The target is an iron transporter from Thermodesulfobacteriales, or possibly one domain of it. Its binding site spans a helix and the neighbouring strands and loops.

Target sequence: MSEVKLDDLRTGEEGEVLKILGNGAFRIRLMELGFVPGAKVKVIRYAPLKDPVEYEVKGYHITLRHEEAAKILVKKLSH

Starting minibinder, 89 residues: GLSEKEKERLYRKILRKAKKKAEEIEKKGADEKELREALNDVLWAAVRFRRRVDKEDPRSKKLLEFMLKIWEAKSVEEKKKVLKEFAKQ

On the target, the helix presents Arg27, Ile28, Met31 and Glu32, the loops Gly34, Val36, Pro37 and Lys58, and the strands Glu16 to Ile20, Gly38 and Tyr60. All structures and binding outcomes here were computed, not measured. Each variant was made from, and compared with, the best design so far.

## Variant 1: R36N and V47R

On binder helix 2, Arg36 formed a salt bridge with target Glu16 and lay against Leu18, Pro37 and Gly38, while Val47 touched target Glu32. The calculation strongly disfavored R36N with V47R. No reliable pose emerged; a lost salt bridge or crowding at position 47 could be responsible.

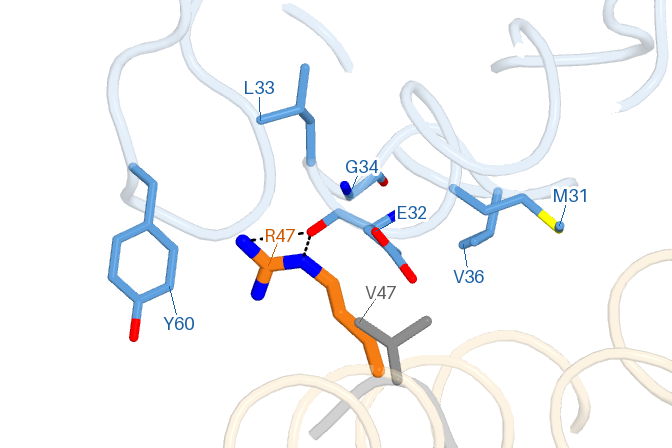
V47R near target Met31 and Glu32, with the old side chain gray, the new one orange and target residues blue. Here and below, any dashes link polar atoms that lie close in one sampled model; a bond that most other predictions lack is treated as absent in the text.

## Variant 2: R36V

R36V alone replaced the binder arginine that paired with target Glu16. It ranked far worse and could not be placed with confidence. Valine probably lacked the reach and charge suited to this edge of the site.

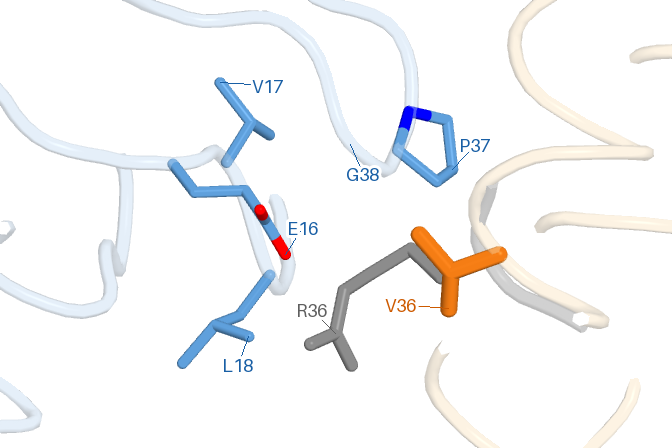
R36V near target Glu16, Leu18, Pro37 and Gly38.

## Variant 3: R51L and L64F

Binder Arg51, on helix 2, hydrogen-bonded to the target's Glu32 backbone and Tyr60; Leu64, on helix 3, touched target Ile28. The predicted effect of R51L with L64F was strongly negative. The pose was uncertain, and either lost hydrogen bonds or added aromatic bulk might explain the drop.

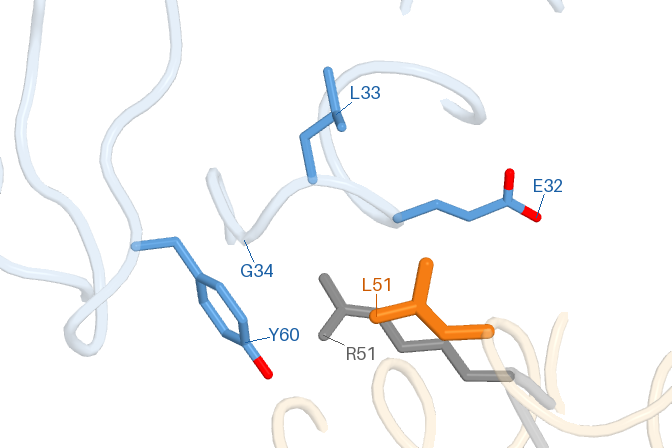
R51L near target Glu32, Leu33, Gly34 and Tyr60.

## Variant 4: R51M

R51M put a long, uncharged side chain in place of the binder arginine bonded to target Glu32 and Tyr60. The variant ranked worse. Methionine only grazed Glu32 and made neither hydrogen bond, suggesting that arginine's polar tip mattered.

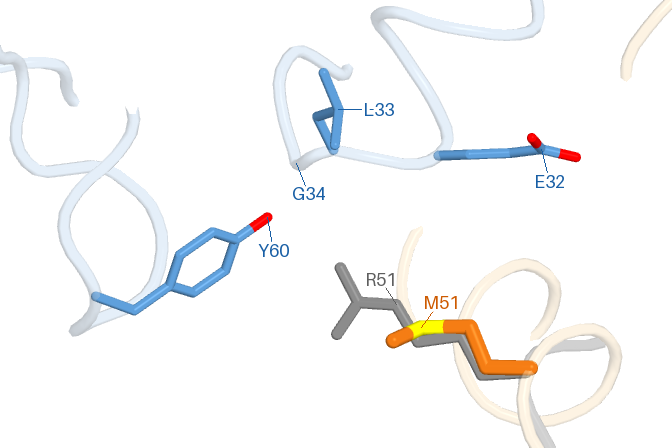
R51M near target Glu32 and Tyr60.

## Variant 5: M67I

Binder Met67, on helix 3, rested against target Met31. M67I was disfavored by the calculation. Isoleucine kept that contact, binder Val47 also reached Met31, and binder Glu72 gained a salt bridge with target Arg27, so the contacts do not explain the decline.

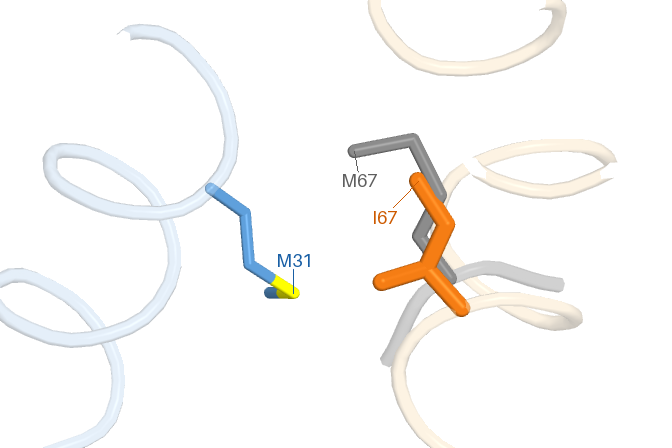
M67I beside target Met31.

## Variant 6: L64I and L68F

L64I and L68F changed two leucines on binder helix 3 that both touched target Ile28. The pair ranked far worse, with no dependable pose. Altered branching or a larger ring may have spoiled the fit against the target helix; this variant could not distinguish them.

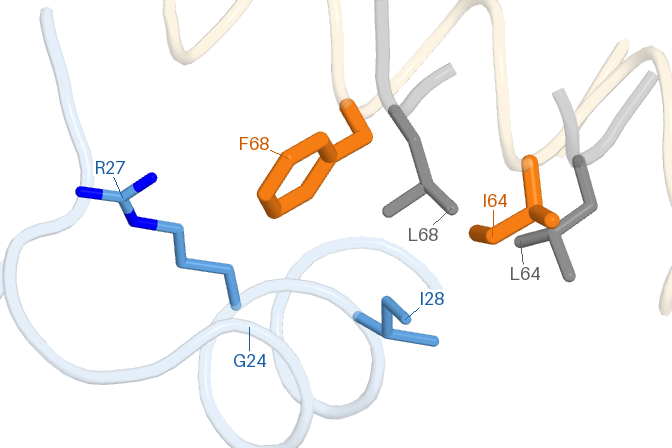
L64I and L68F near target Gly24, Arg27 and Ile28.

## Variant 7: N40S and E72D

Binder Asn40, on helix 2, hydrogen-bonded to the target's Pro37 backbone and Lys58 and lay against Pro37 and Gly38. Binder Glu72, on helix 3, had no steady contact. N40S with E72D left the ranking about the same and was not kept. Ser40 retained only the backbone bond, while Asp72 formed a salt bridge with target Arg27, so loss and gain may have cancelled.

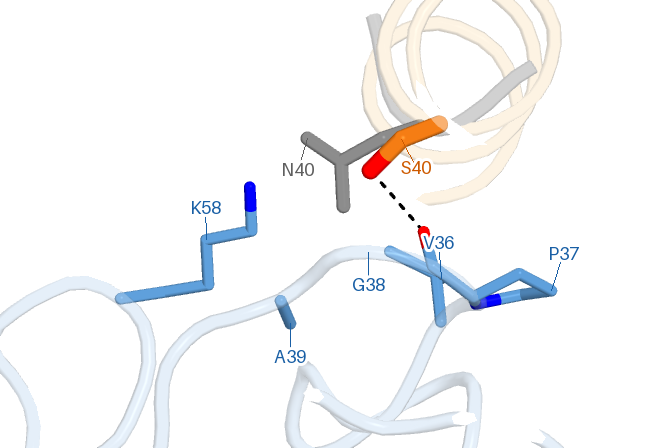
N40S near target Pro37, Gly38 and Lys58.

## Variant 8: K55R

Lys55, in a binder loop, only brushed target Glu32. The predicted effect of K55R was roughly neutral, and the starting design remained the best so far. Arg55 made a salt bridge with Glu32, perhaps of little value because binder Arg50 already paired with that charge.

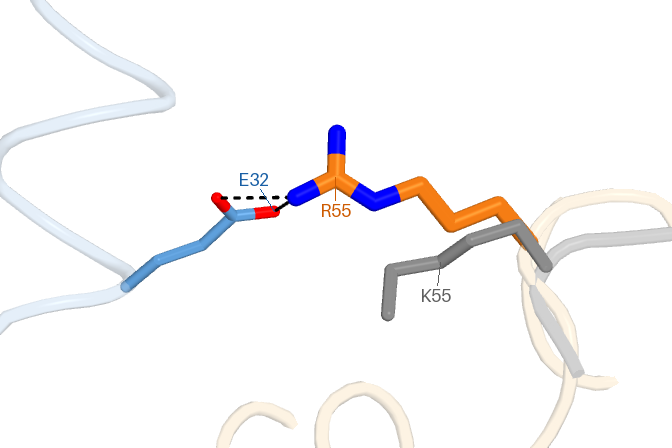
K55R beside target Glu32.

## Variant 9: L64I

L64I alone moved the branch point of a binder side chain touching target Ile28. It ranked better and became the best design so far. Ile64 still touched Ile28, while binder Asn40 and Trp44 gained contact with target Val36, and binder Leu43 with target Met31. Binder Arg36 lost target Glu16 and Leu18, and Asn40 lost target Gly38. The binder may have settled more snugly onto the hydrophobic centre. In hindsight, L68F was the likelier problem in variant 6.

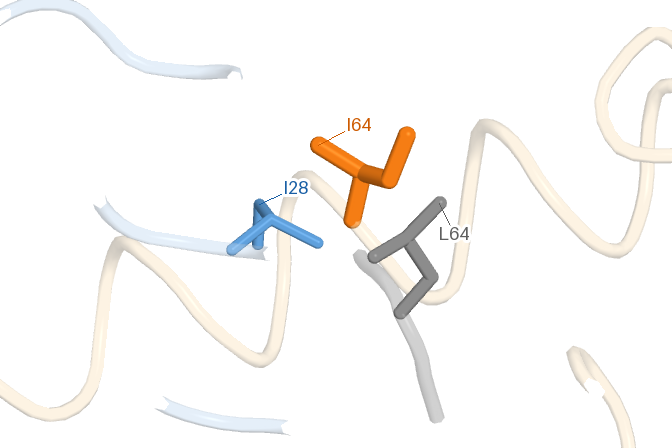
L64I beside target Ile28.

## Variant 10: I70T

With L64I carried forward, Ile70 on binder helix 3 lay against target Pro37. I70T was strongly disfavored by the calculation. Threonine scarcely reached target Met31 and Pro37; binder Arg36 lost target Pro37 and Gly38, and binder Leu68 lost target Arg27. A smaller, polar residue probably loosened the surrounding packing.

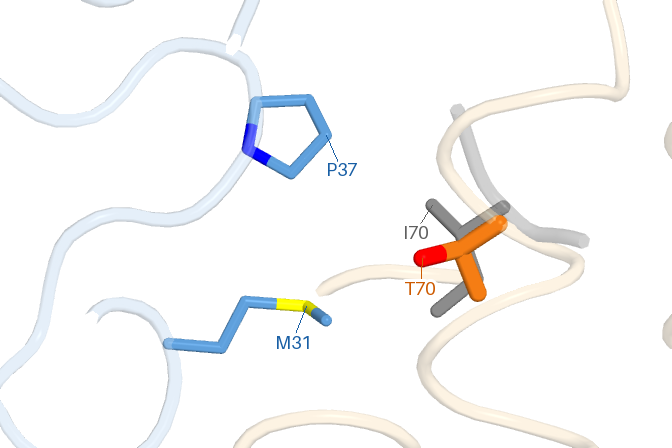
I70T near target Met31 and Pro37.

## Variant 11: L43V and V47A

On binder helix 2, Leu43 touched target Met31 and Val36, and Val47 touched target Glu32. The predicted effect of L43V with V47A was positive, and both joined L64I in the best design so far. Val43 met target Val36 and Pro37, while Ala47 only skimmed Met31 and Glu32. Binder Arg36 regained target Glu16 and Leu18, and binder Leu39 reached Pro37. Binder Asn40, Leu68 and Ile70 lost target Val36, Arg27 and Pro37, respectively. Smaller side chains may have seated the helix better, though neither substitution can be credited alone.

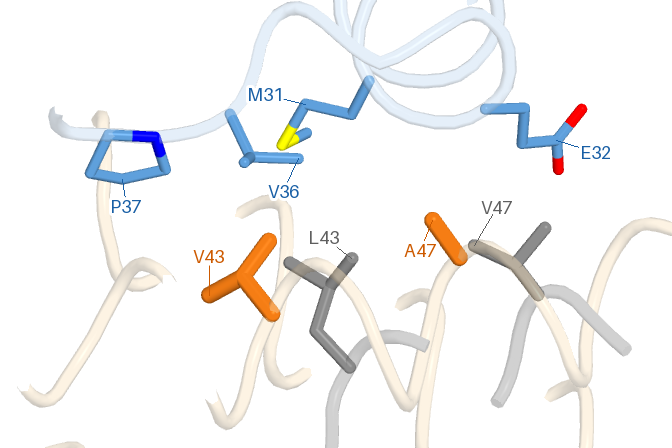
L43V and V47A near target Met31, Glu32, Val36 and Pro37.

## Variant 12: R51N and M67N

Binder Arg51 lay against target Glu32 and bonded to its backbone, while binder Met67 touched target Ile28 and Met31. R51N with M67N ranked far worse and gave no trustworthy complex. Asparagine was plausibly too short at the first position, too polar at the second, or both.

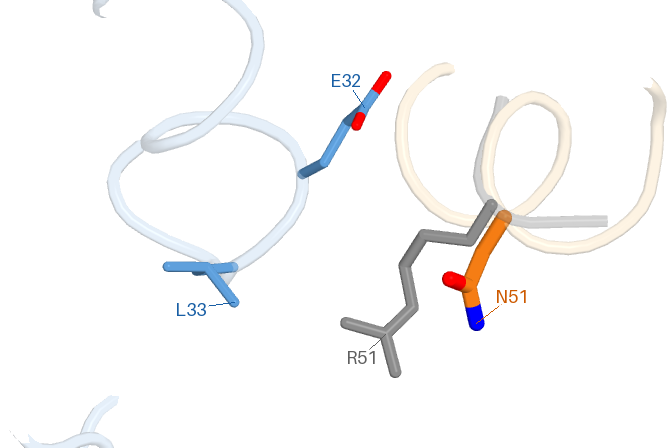
R51N near target Glu32 and Leu33, with the variant laid onto the earlier design's pose.

## Variant 13: V43A

V43A trimmed the binder valine resting on target Val36 and Pro37. The predicted effect was strongly negative. Ala43 kept only Val36. Binder Trp44 lost Val36, binder Trp71 traded target Leu18 for Val36, and binder Leu68 gained target Arg27. Alanine was probably too small to fill the space against the loop.

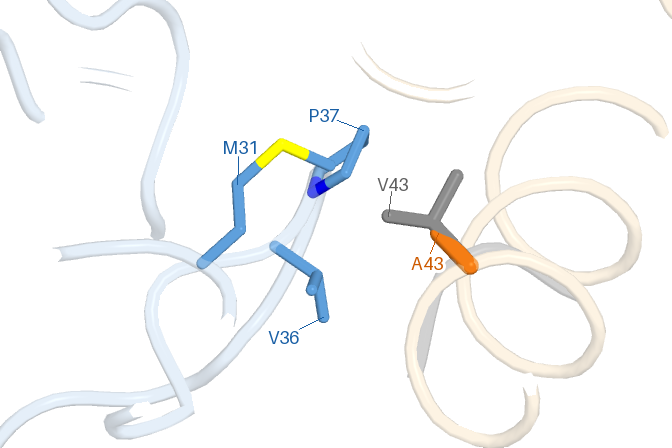
V43A near target Met31, Val36 and Pro37.

## Variant 14: W44D and M67Y

Trp44 on binder helix 2 covered target Gly34, Val36 and Lys58, and binder Met67 met target Ile28 and Met31. The calculation heavily disfavored W44D with M67Y, leaving the binder's placement unresolved. Removing a broad ring from one patch or forcing a ring into the other could have disrupted packing.

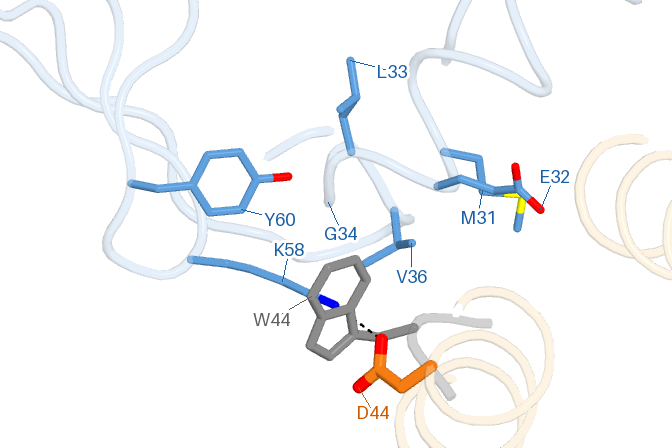
W44D near target Gly34, Val36, Lys58 and Tyr60.

## Variant 15: A47M

A47M lengthened a binder residue in only faint contact with target Met31 and Glu32. It ranked far worse, and no convincing pose was found. There was probably little room for a long side chain, consistent with the variant containing V47R.

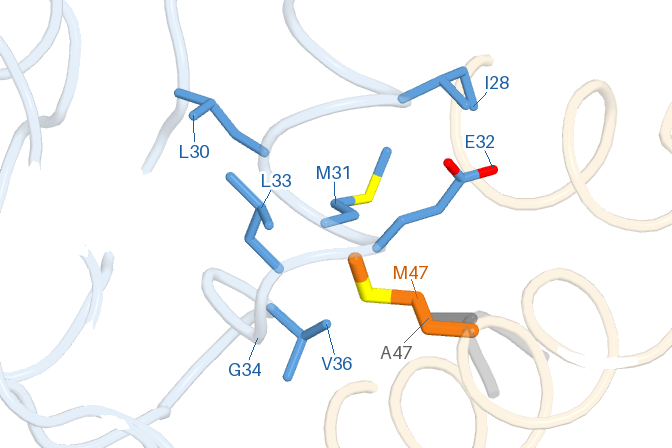
A47M near target Met31, Glu32 and Val36, overlaid on the earlier design's pose.

## Variant 16: W71E

Trp71 on binder helix 3 spread across target Leu18, Lys19, Ile20, Arg27, Met31 and Pro37. The predicted effect of W71E was negative. Glutamate kept Met31 and hydrogen-bonded to the Ile20 backbone, while binder Leu39 lost Pro37. The new bond apparently could not replace the ring's broad packing.

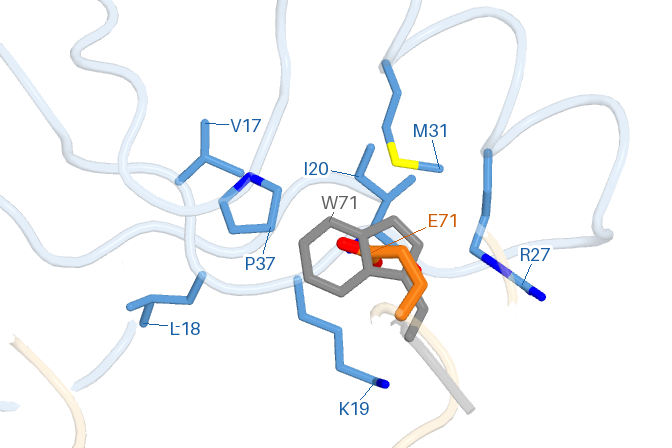
W71E near target Leu18, Ile20, Arg27, Met31 and Pro37.

## Variant 17: R36H and W71E

R36H changed the binder arginine contacting target Glu16, Leu18 and Gly38, while W71E again replaced the ring between the target's strand and helix. The pair ranked far worse, without a reliable pose. The drop exceeded that of W71E alone, suggesting that histidine stood in poorly for arginine's length and charge.

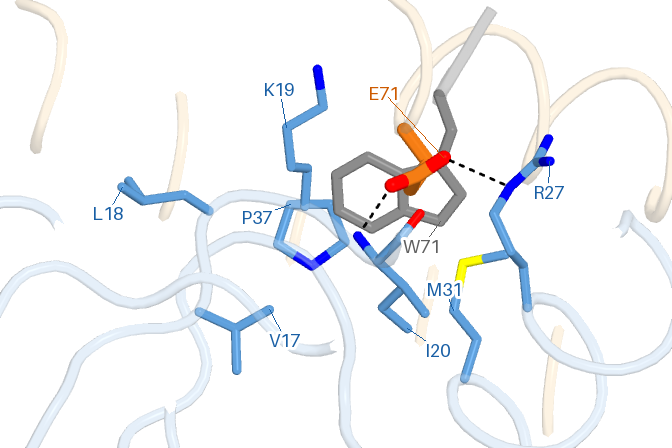
W71E near target Lys19, Ile20, Arg27 and Met31.

## Variant 18: L39F

Leu39 on binder helix 2 touched target Pro37. L39F was strongly disfavored by the calculation, and the binding arrangement was uncertain. The rigid ring may have been too bulky beside the proline.

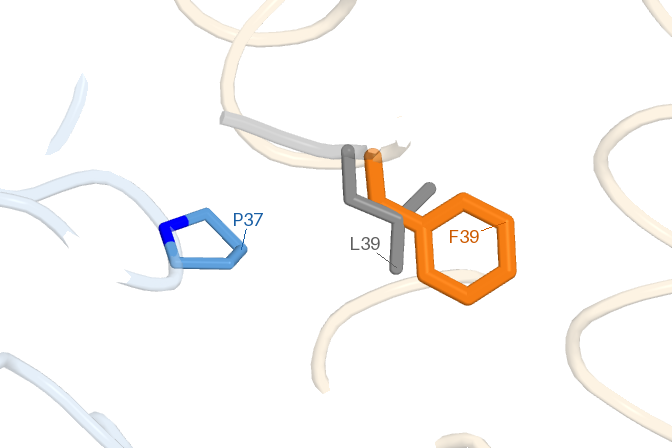
L39F beside target Pro37, overlaid on the earlier design's pose.

## The resulting design

The best design overall was variant 11, carrying L43V, V47A and L64I. It ranked far better than the start, and its interface was predicted with confidence.

Final sequence: GLSEKEKERLYRKILRKAKKKAEEIEKKGADEKELREALNDVVWAAARFRRRVDKEDPRSKKLIEFMLKIWEAKSVEEKKKVLKEFAKQ

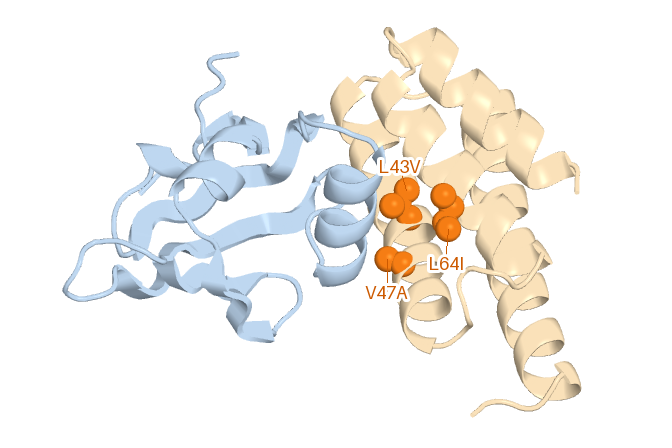
The final complex, with the target pale blue, the binder pale orange and the side chains that differ from the start as orange spheres.

## What the predictions favor

The predictions favored closely fitted hydrophobic side chains over target Ile28, Met31, Val36 and Pro37. On binder helix 2, that meant leucine at 39, valine at 43, tryptophan at 44 and a small residue at 47. On helix 3, it meant isoleucine at 64, methionine at 67, leucine at 68 and a broad tryptophan at 71, with Ile70 probably supporting the packing.

Around this centre, they favored long binder arginines at 36, pairing with target Glu16, and at 51, reaching the target's Glu32 backbone. Binder Arg50, never varied, also paired with Glu32, and binder Asn40 bonded to target Pro37 and Lys58.

The predictions argued against replacing binder Arg36, Arg51, Met67 or Trp71, adding bulk at 39, 47 or probably 68, shrinking 43 to alanine, or making 70 polar. Extra salt bridges at the rim brought no clear predicted gain; the gains came from small changes in hydrophobic size and shape.